The site on this target, a DUF6894 domain-containing protein from Microvirga aerilata, posed a mixed chemical problem. An antibody Fv had to cover a loop of alternating greasy and polar groups, along with a neighbouring strand and helix bearing glutamates, whose charges are costly to bury unpaired.

Target: MPRYFFNVHIGSDVLGDPDGQDLRDPDQAWEVAKAMAQNLMQTKFEQPINWASSHIEVKDQADEIILEFPFLEAIQIDTQPH

Starting Fv: VH: DVQLQESGPSLVKPSQTLSLTCSVTGDSITSNHWSWIRKFPGNRLEYMGYVFSSGTTYYNPSLKSRISITRDTSKNQYYLDLNSVTTEDTATYYCANLDLDYWGQGTLVTVSA VL: DIVLTQSPATLSVTPGNSVSLSCRASQSVGVYLHWYQQKSHESPRLLIKFANQLESGIPSRFSGSGSGTDFTLSINSVETEDFGMYFCQQNRGLPLTFGGGTKLEIK

Backbone model:
């Protein structure tokens, strides 16, 4: 199974993922990134985190960027009818 | 300090493409996230979309497939293209960073036959 | 979309008096609610970020409060340069949205 690394970018800060995860394909990596973003946005921190300008970067073992997941894209917002 | 400046036509005909440029100084276009916002007559503000430092884009669903945001890193500029405009697209257009603490001066674009 | 409803639409005040402006969100935005001032022929100016954090360079007569769905911008002892439009803005959900604004005008 391919291995993917989930690096969390908060502003200019990067929280690296040294271990990574073995996942089936990039679609599964996308689901993991979404769940990770949702979980982090629910975590309480001492100061507000600017999630709007933060993302999760997913790389493979060749250090190629597979996807970039902006945090706010993990939130479902009700669309008002016209 | 970061400075943003919109440029482009002030008059566009219906059905054409509205194309605007934001020139950024004091920061590299690839070191930040950038937005387009517009203000309609009557003071209603609409967030149009962003481009992340990584190149990832988001577009407001209200604009559907009409909007495109692109960059030219060698010119330190990013762009708005809005297709198939109508008179309802008449607005003052602003470029800004994603955190919305740096704004351009705004440019009025009128859509009229 | 998260709808932000500002009230009142217009607020007339004599300089020296204090005012409060309301912003209500259609769903919780936590503290991800920000306040802007826009004077005629100018770009929006950030006043308050994260509900209650005063932006650098903004006079201390401005303050913000609230969380979740109900937010207030307060201006103690309004000065003549404070007249103009005030917008709230949320960045908890996409698309980012703005309130309809409150016009602060001289009585």
């Amino acid at each position: 199974m391919p291995r993917y690394f989930f690096n969390v970018h908060i502003g200019s800060d990067v929280l690296g993922d040294p271990d990574g995860q073995d996942l089936r394909d990039p679609d599964q990596a996308w689901e993991v990134a979404k769940a990770m973003a949702q979980n982090l946005m629910q975590t309480k921190f001492e100061q507000p985190i600017n999630w709007a300008s933060s993302h999760i970067e997913v790389k493979d073992q060749a250090d190629e960027i597979i996807l970039e997941f902006p945090f706010l894209e993990a939130i479902q917002i009700d669309t008002q009818p016209h | 300090d970061v400075q943003l400046q919109e440029s482009g036509p002030s008059l566009v005909k219906p059905s054409q493409t509205l194309s605007l440029t934001c020139s950024v100084t004091g920061d590299s276009i690839t070191s930040n996230h950038w937005s387009w916002i517009r203000k309609f007559p009557g003071n209603r503000l609409e967030y149009m979309g962003y481009v992340f430092s990584s190149g990832t884009t988001y577009y407001n669903p209200s604009l559907k497939s009409r909007i495109s945001i692109t960059r030219d890193t060698s010119k330190n500029q990013y762009y708005l293209d809005l297709n198939s405009v109508t008179t309802e697209d008449t607005a003052t257009y602003y470029c800004a960073n994603l955190d919305l603490d740096y704004w351009g001066q705004g440019t009025l674009v009128t859509v009229s036959a | 979309d998260i709808v932000l409803t500002q009230s009142p639409a217009t607020l007339s005040v004599t300089p020296g008096n204090s005012v409060s402006l309301s912003c209500r969100a259609s769903q919780s935005v936590g503290v991800y609610l920000h306040w802007y001032q826009q004077k005629s022929h100018e770009s929006p100016r950030l006043l308050i970020k994260f509900a209650n954090q005063l932006e650098s360079g903004i006079p201390s007569r401005f303050s913000g409060s609230g969380s979740g769905t109900d937010f207030t911008l307060s201006i103690n002892s309004v000065e003549t340069e404070d007249f103009g439009m005030y917008f709230c803005q949320q960045n908890r959900g996409l698309p980012l949205t703005f309130g309809g604004g409150t016009k602060l005008e001289i009585k």

All structures and binding changes here were computed, and none was checked by measurement. Numbering is sequential along each chain. Binder residues are labelled heavy-chain or light-chain, and the baseline means the best design so far.

## Heavy-chain F52T

With F52T, predicted binding was severely compromised. Heavy-chain Phe52, in CDR-H2, had rested against target Ser53, Ser54, His55 and Pro70. The mutant had no reliable pose, perhaps because threonine was too small to cover that patch.

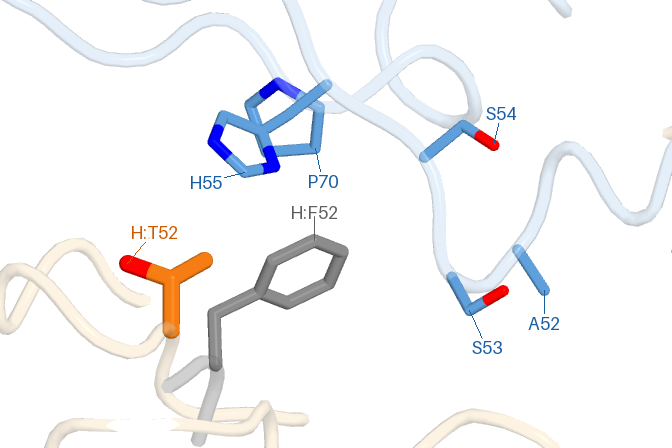
Heavy-chain F52T near target Ser53, His55 and Pro70, with the old side chain gray, the new one orange and target residues blue. The close-ups each come from a single predicted structure, whose polar contacts are dashed; only those that persist from model to model count as bonds in the text.

## Light-chain Y32I

The Y32I form was predicted to grip far less tightly. Light-chain Tyr32, in CDR-L1, had packed against target Ile49 and Trp51, hydrogen bonding to the former's backbone and to the latter. Isoleucine offered neither ring nor hydroxyl, and no convincing complex emerged.

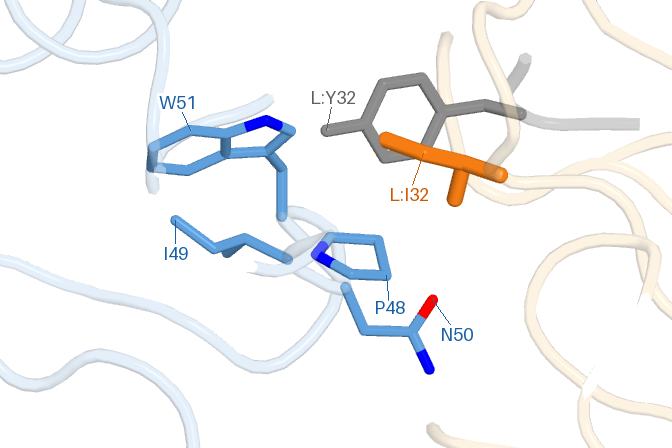
Light-chain Y32I beside target Ile49 and Trp51.

## Light-chain L96S

Predicted binding after L96S was reduced. Light-chain Leu96, in CDR-L3, had only grazed target Leu72, and serine made no lasting contact. Hydrogen bonds from heavy-chain Tyr50 to target Glu73 and from heavy-chain Asp99 to target Ser53 also disappeared, suggesting that leucine's bulk supported the surrounding site.

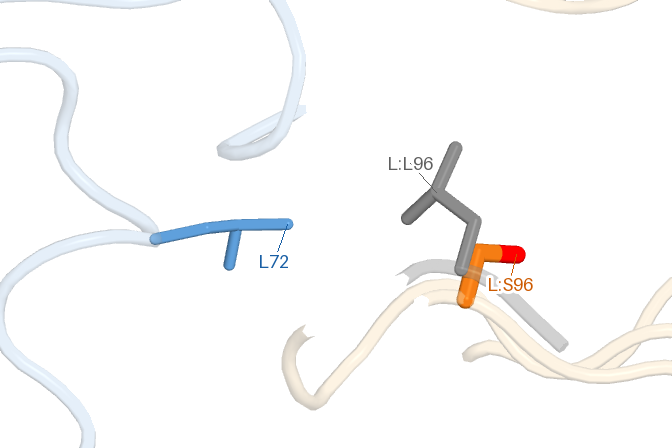
Light-chain L96S near target Leu72.

## Light-chain Y32F/F50L

With Y32F/F50L, the modelled association deteriorated sharply. The first change removed the hydrogen-bonding hydroxyl, and the second removed a CDR-L2 ring that had lain against target Pro48 and Asn50. The complex could not be placed reliably, and either loss might have been responsible.

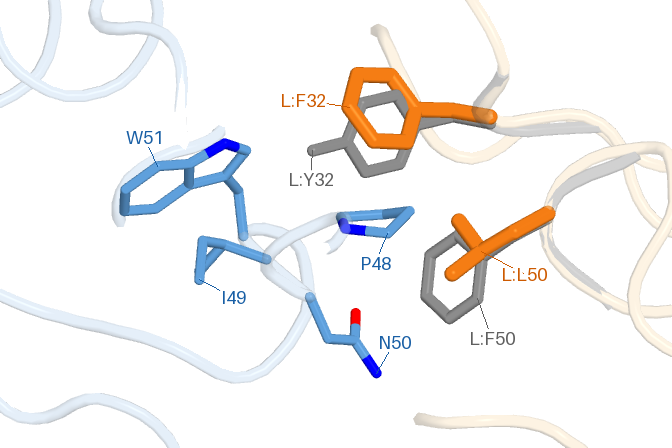
Light-chain Y32F/F50L overlaid on the baseline pose, with target Pro48 through Trp51.

## Heavy-chain T56K, light-chain L96I

The predicted interface after T56K/L96I was more stable, making this the baseline. Heavy-chain Thr56 had hydrogen bonded to target Glu68. Lysine gave that up, kept the packing on target Pro70 and reached target Glu73 for a salt bridge.

Light-chain Ile96 still just brushed target Leu72, while light-chain Leu94 gained backbone hydrogen bonds with target Ile75 and Ile77. Some heavy-chain contacts lapsed, including Asp99's bond to target Ser53. The charge pair was an attractive explanation, but neither change was tried alone.

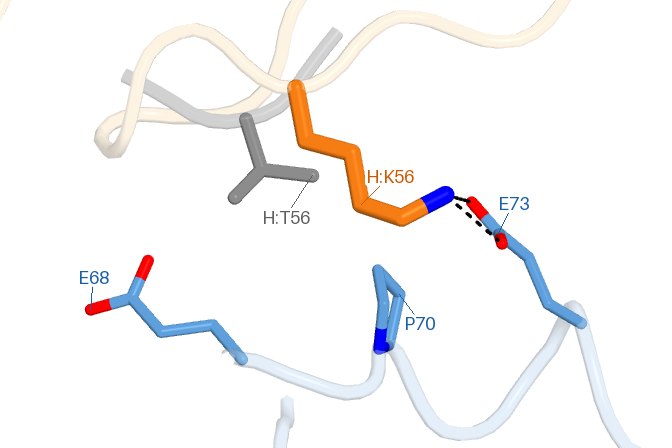
Heavy-chain T56K among target Glu68, Pro70 and Glu73.

## Light-chain R92D/G93I

Against the baseline, R92D/G93I likely lost heavily on binding. In CDR-L3, light-chain Arg92 had packed against target Met41, which aspartate scarcely reached. Isoleucine packed against target Gln76 and Ile77, more than glycine had managed, but light-chain Asp1 lost its backbone bond with target Asp78. Charge reversal near an acidic target or strain from a branched residue could have outweighed the new packing.

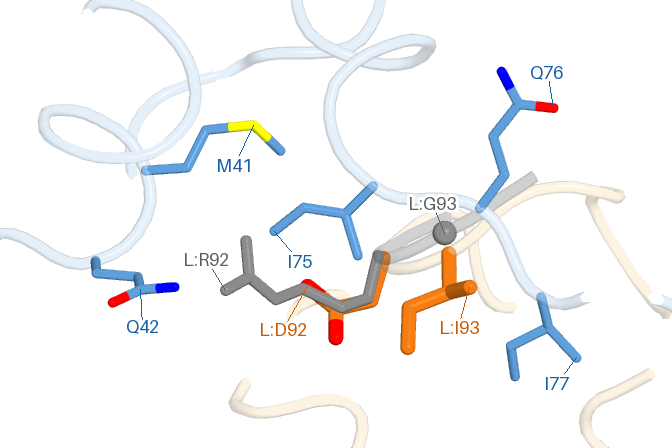
Light-chain R92D/G93I near target Met41, Gln76 and Ile77.

## Light-chain F50V

F50V was expected to compromise binding badly. Light-chain Phe50's contacts with target Pro48 and Asn50 gave way to an uncertain pose. Aromatic faces stack well against proline, and short, branched valine probably could not substitute.

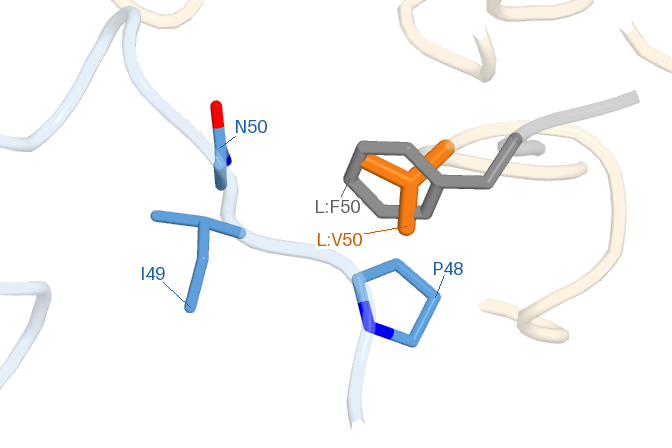
Light-chain F50V beside target Pro48 and Asn50.

## Heavy-chain F52M

The F52M form had a much weaker predicted grip. Heavy-chain Phe52 had spanned target His55 and Pro70, whereas methionine reached only the proline. A flexible hydrophobic chain apparently made a poor replacement for the flat ring.

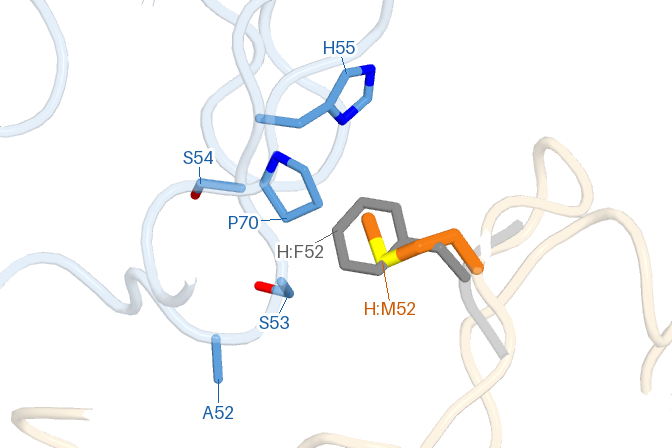
Heavy-chain F52M near target His55 and Pro70.

## Heavy-chain F52L, light-chain Y32W

Computed binding after F52L/Y32W was greatly reduced, with no dependable pose. Leucine removed the ring against target His55 and Pro70, while tryptophan put a larger, differently shaped group where tyrosine had bonded to target Ile49 and Trp51. Their separate costs were unknown.

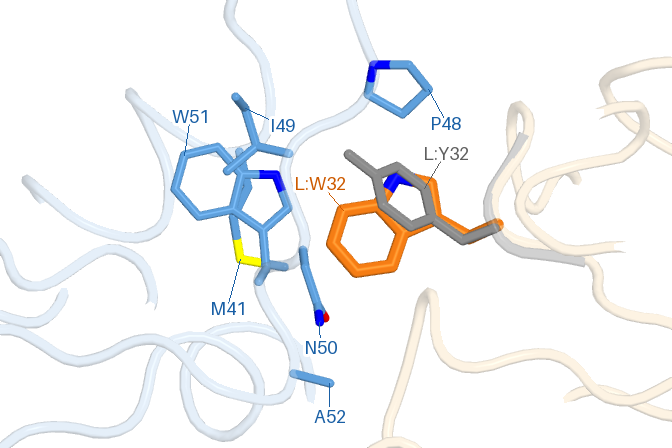
Light-chain Y32W overlaid on the baseline pose, beside target Ile49 and Trp51.

## Heavy-chain Y50E/F52M

With Y50E/F52M, the association seemed to deteriorate drastically in the model, leaving the pose unresolved. Heavy-chain Tyr50 had hydrogen bonded to target Glu73, which another glutamate would tend to repel. However, F52M had already been very costly alone.

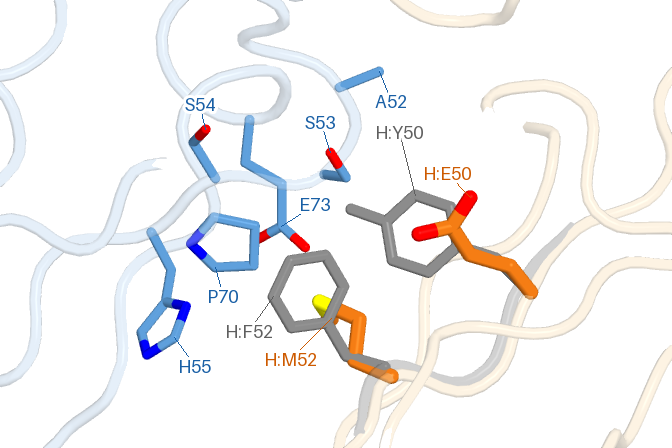
Heavy-chain Y50E/F52M overlaid on the baseline pose, near target His55, Pro70 and Glu73.

## Light-chain Q27W/N91Y

The modelled interface after Q27W/N91Y was far less stable. Light-chain Gln27, in CDR-L1, had skimmed target Ile77, and tryptophan found no steady partner. In CDR-L3, light-chain Asn91 had lightly touched target Ala52 and Leu72, while tyrosine packed against Ala52. These small differences did not explain so large a drop.

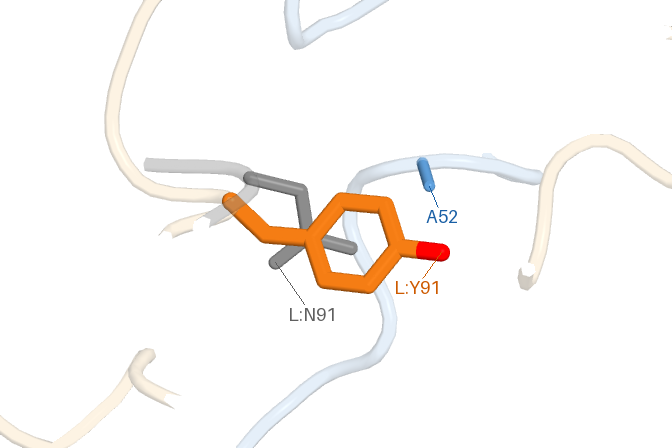
Light-chain N91Y beside target Ala52.

## Light-chain F50Y

Against the baseline, F50Y likely won on binding, and it was carried forward. Tyrosine kept the ring against target Pro48 but lost the packing on target Asn50, while heavy-chain Asp99 regained its hydrogen bond to target Ser53. The added hydroxyl had no evident target partner, so the benefit may have been indirect.

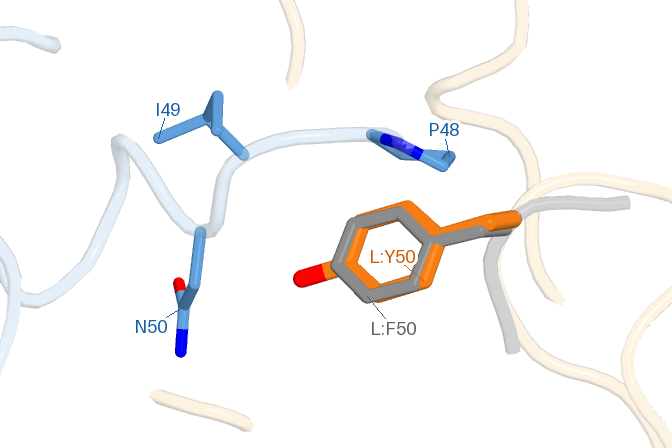
Light-chain F50Y beside target Pro48 and Asn50.

## Heavy-chain Y50N/F52R

Y50N/F52R would probably compromise binding severely, according to the prediction. Two rings that had contacted target Glu73, His55 and Pro70 were replaced together, and no credible pose remained. Asparagine may have been too short to reach the glutamate, and arginine ill suited to the ring-packing patch.

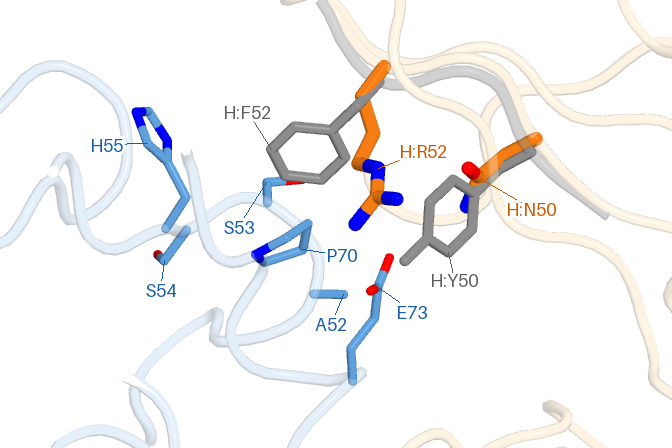
Heavy-chain Y50N/F52R overlaid on the baseline pose, near target His55, Pro70 and Glu73.

## Heavy-chain S54L, light-chain G93N

The S54L/G93N form was predicted to grip more tightly and became the baseline. Heavy-chain Ser54 had only hydrogen bonded to target Glu68. Leucine bonded to it through the backbone and spread across target His55, Glu57, Ile65 and Glu68, a reminder that glutamate stems also offer packing surface. Heavy-chain His33 and Tyr50 gained packing on target His55 and Pro70, respectively.

Light-chain Asn93 remained marginal, like the glycine before it, and light-chain contacts with target Met41 and Ile77 were lost. Leucine therefore looked the likelier contributor, though it was not isolated.

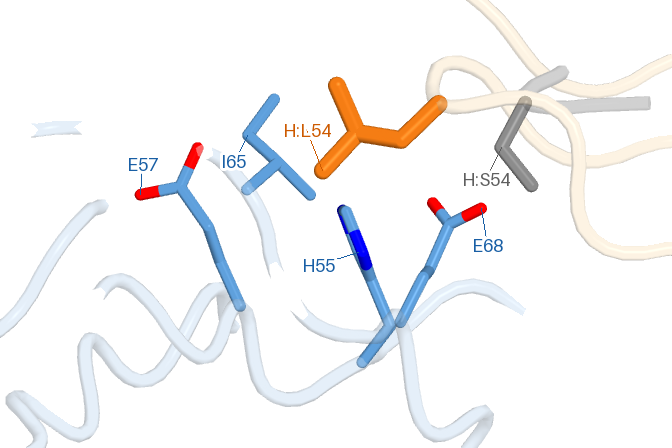
Heavy-chain S54L among target His55, Glu57, Ile65 and Glu68.

## Heavy-chain L54I/K56E

Predicted binding after L54I/K56E was sharply reduced. Isoleucine kept target His55 and Glu68 but missed Glu57 and Ile65. Glutamate replaced the salt bridge to target Glu73 with a close pair of negative charges, and the CDR-H2 backbone bonds to target Glu68 vanished. Both shape and repulsion plausibly contributed.

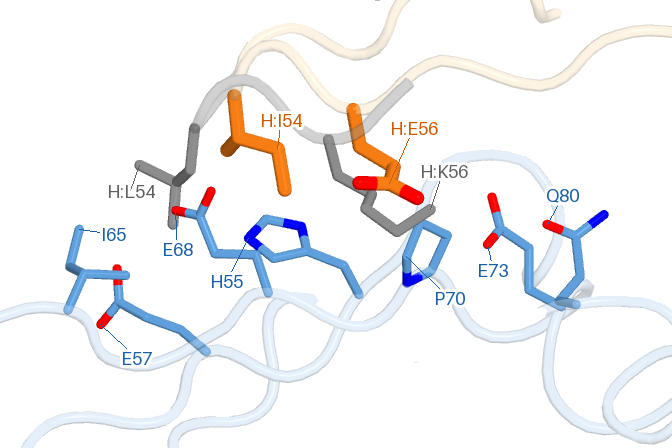
Heavy-chain L54I/K56E near target His55, Glu57, Ile65, Glu68 and Glu73.

## Heavy-chain F52W

With F52W, the computed association deteriorated greatly. Tryptophan retained packing on target Ser53, His55 and Pro70, traded Glu68 for Ser54, and even hydrogen bonded to His55. But heavy-chain His33 and Leu54 lost their packing on that histidine, and heavy-chain Tyr50 lost the proline. The larger ring seemed to displace its neighbours.

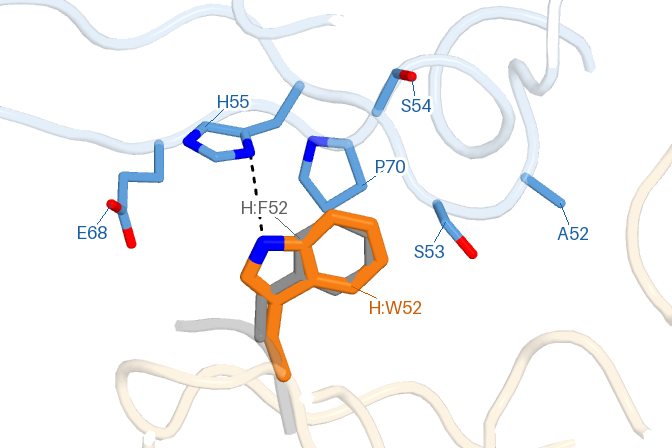
Heavy-chain F52W among target Ser53, Ser54, His55, Glu68 and Pro70.

## Light-chain Y50H/N91Q

The interface after Y50H/N91Q was predicted to be less stable. Histidine still packed against target Pro48, and glutamine kept target Ala52 while adding a hydrogen bond to target Asn50. The heavy chain also gained contacts, so the interactions seen did not account for the decline.

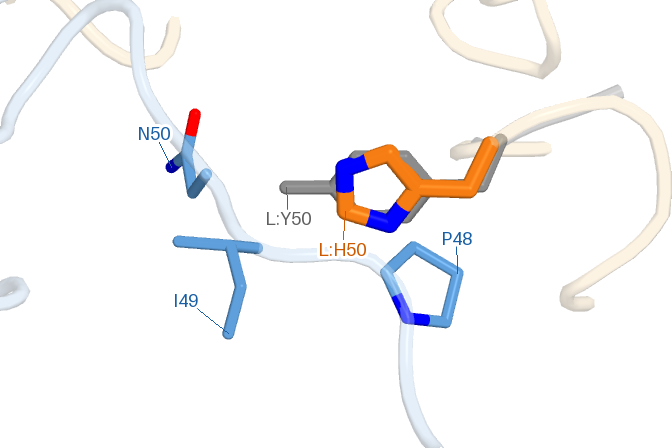
Light-chain Y50H beside target Pro48 and Asn50.

## What the predictions favored

The best design combined heavy-chain S54L/T56K with light-chain F50Y/G93N/L96I. Its predicted binding was far better than the starting Fv's, and its interface was modelled with confidence.

Final Fv: VH: DVQLQESGPSLVKPSQTLSLTCSVTGDSITSNHWSWIRKFPGNRLEYMGYVFSLGKTYYNPSLKSRISITRDTSKNQYYLDLNSVTTEDTATYYCANLDLDYWGQGTLVTVSA VL: DIVLTQSPATLSVTPGNSVSLSCRASQSVGVYLHWYQQKSHESPRLLIKYANQLESGIPSRFSGSGSGTDFTLSINSVETEDFGMYFCQQNRNLPITFGGGTKLEIK

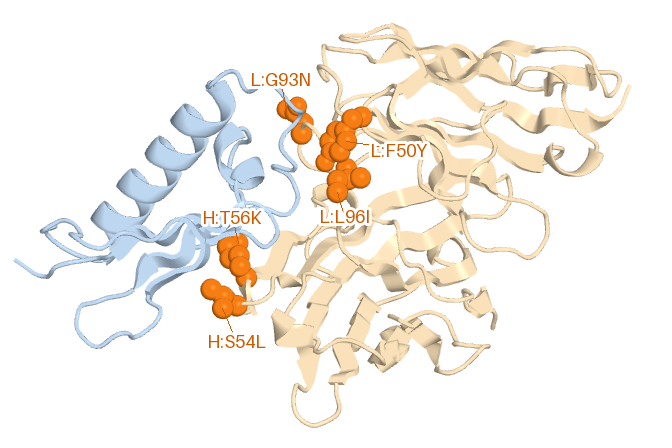
The final complex, with the target pale blue, the binder pale orange and side chains that differ from the start as orange spheres.

Against the target's strand and helix, the predictions favored heavy-chain Phe52 over His55 and Pro70, with smaller, flexible and larger replacements all faring badly. Beside it, the best combination had heavy-chain Leu54 covering the target patch around Ile65, heavy-chain Tyr50 and Lys56 pairing with target Glu73, and the CDR-H2 backbone bonding to target Glu68.

Against the target's loop, they favored light-chain Tyr32 for both packing and hydrogen bonding, and an aromatic at light-chain position 50, preferably tyrosine, against target Pro48. Light-chain position 96 did better with hydrophobic bulk than with serine. Heavy-chain His33 and Asp99, never varied, supplied hydrogen bonds to target Ser53, with Asp99 also reaching target Asn50.

The predictions argued against stripping out those rings, adding bulk that displaced neighbouring contacts, and placing acidic side chains near target Glu73, although the acidic changes were only tried alongside others.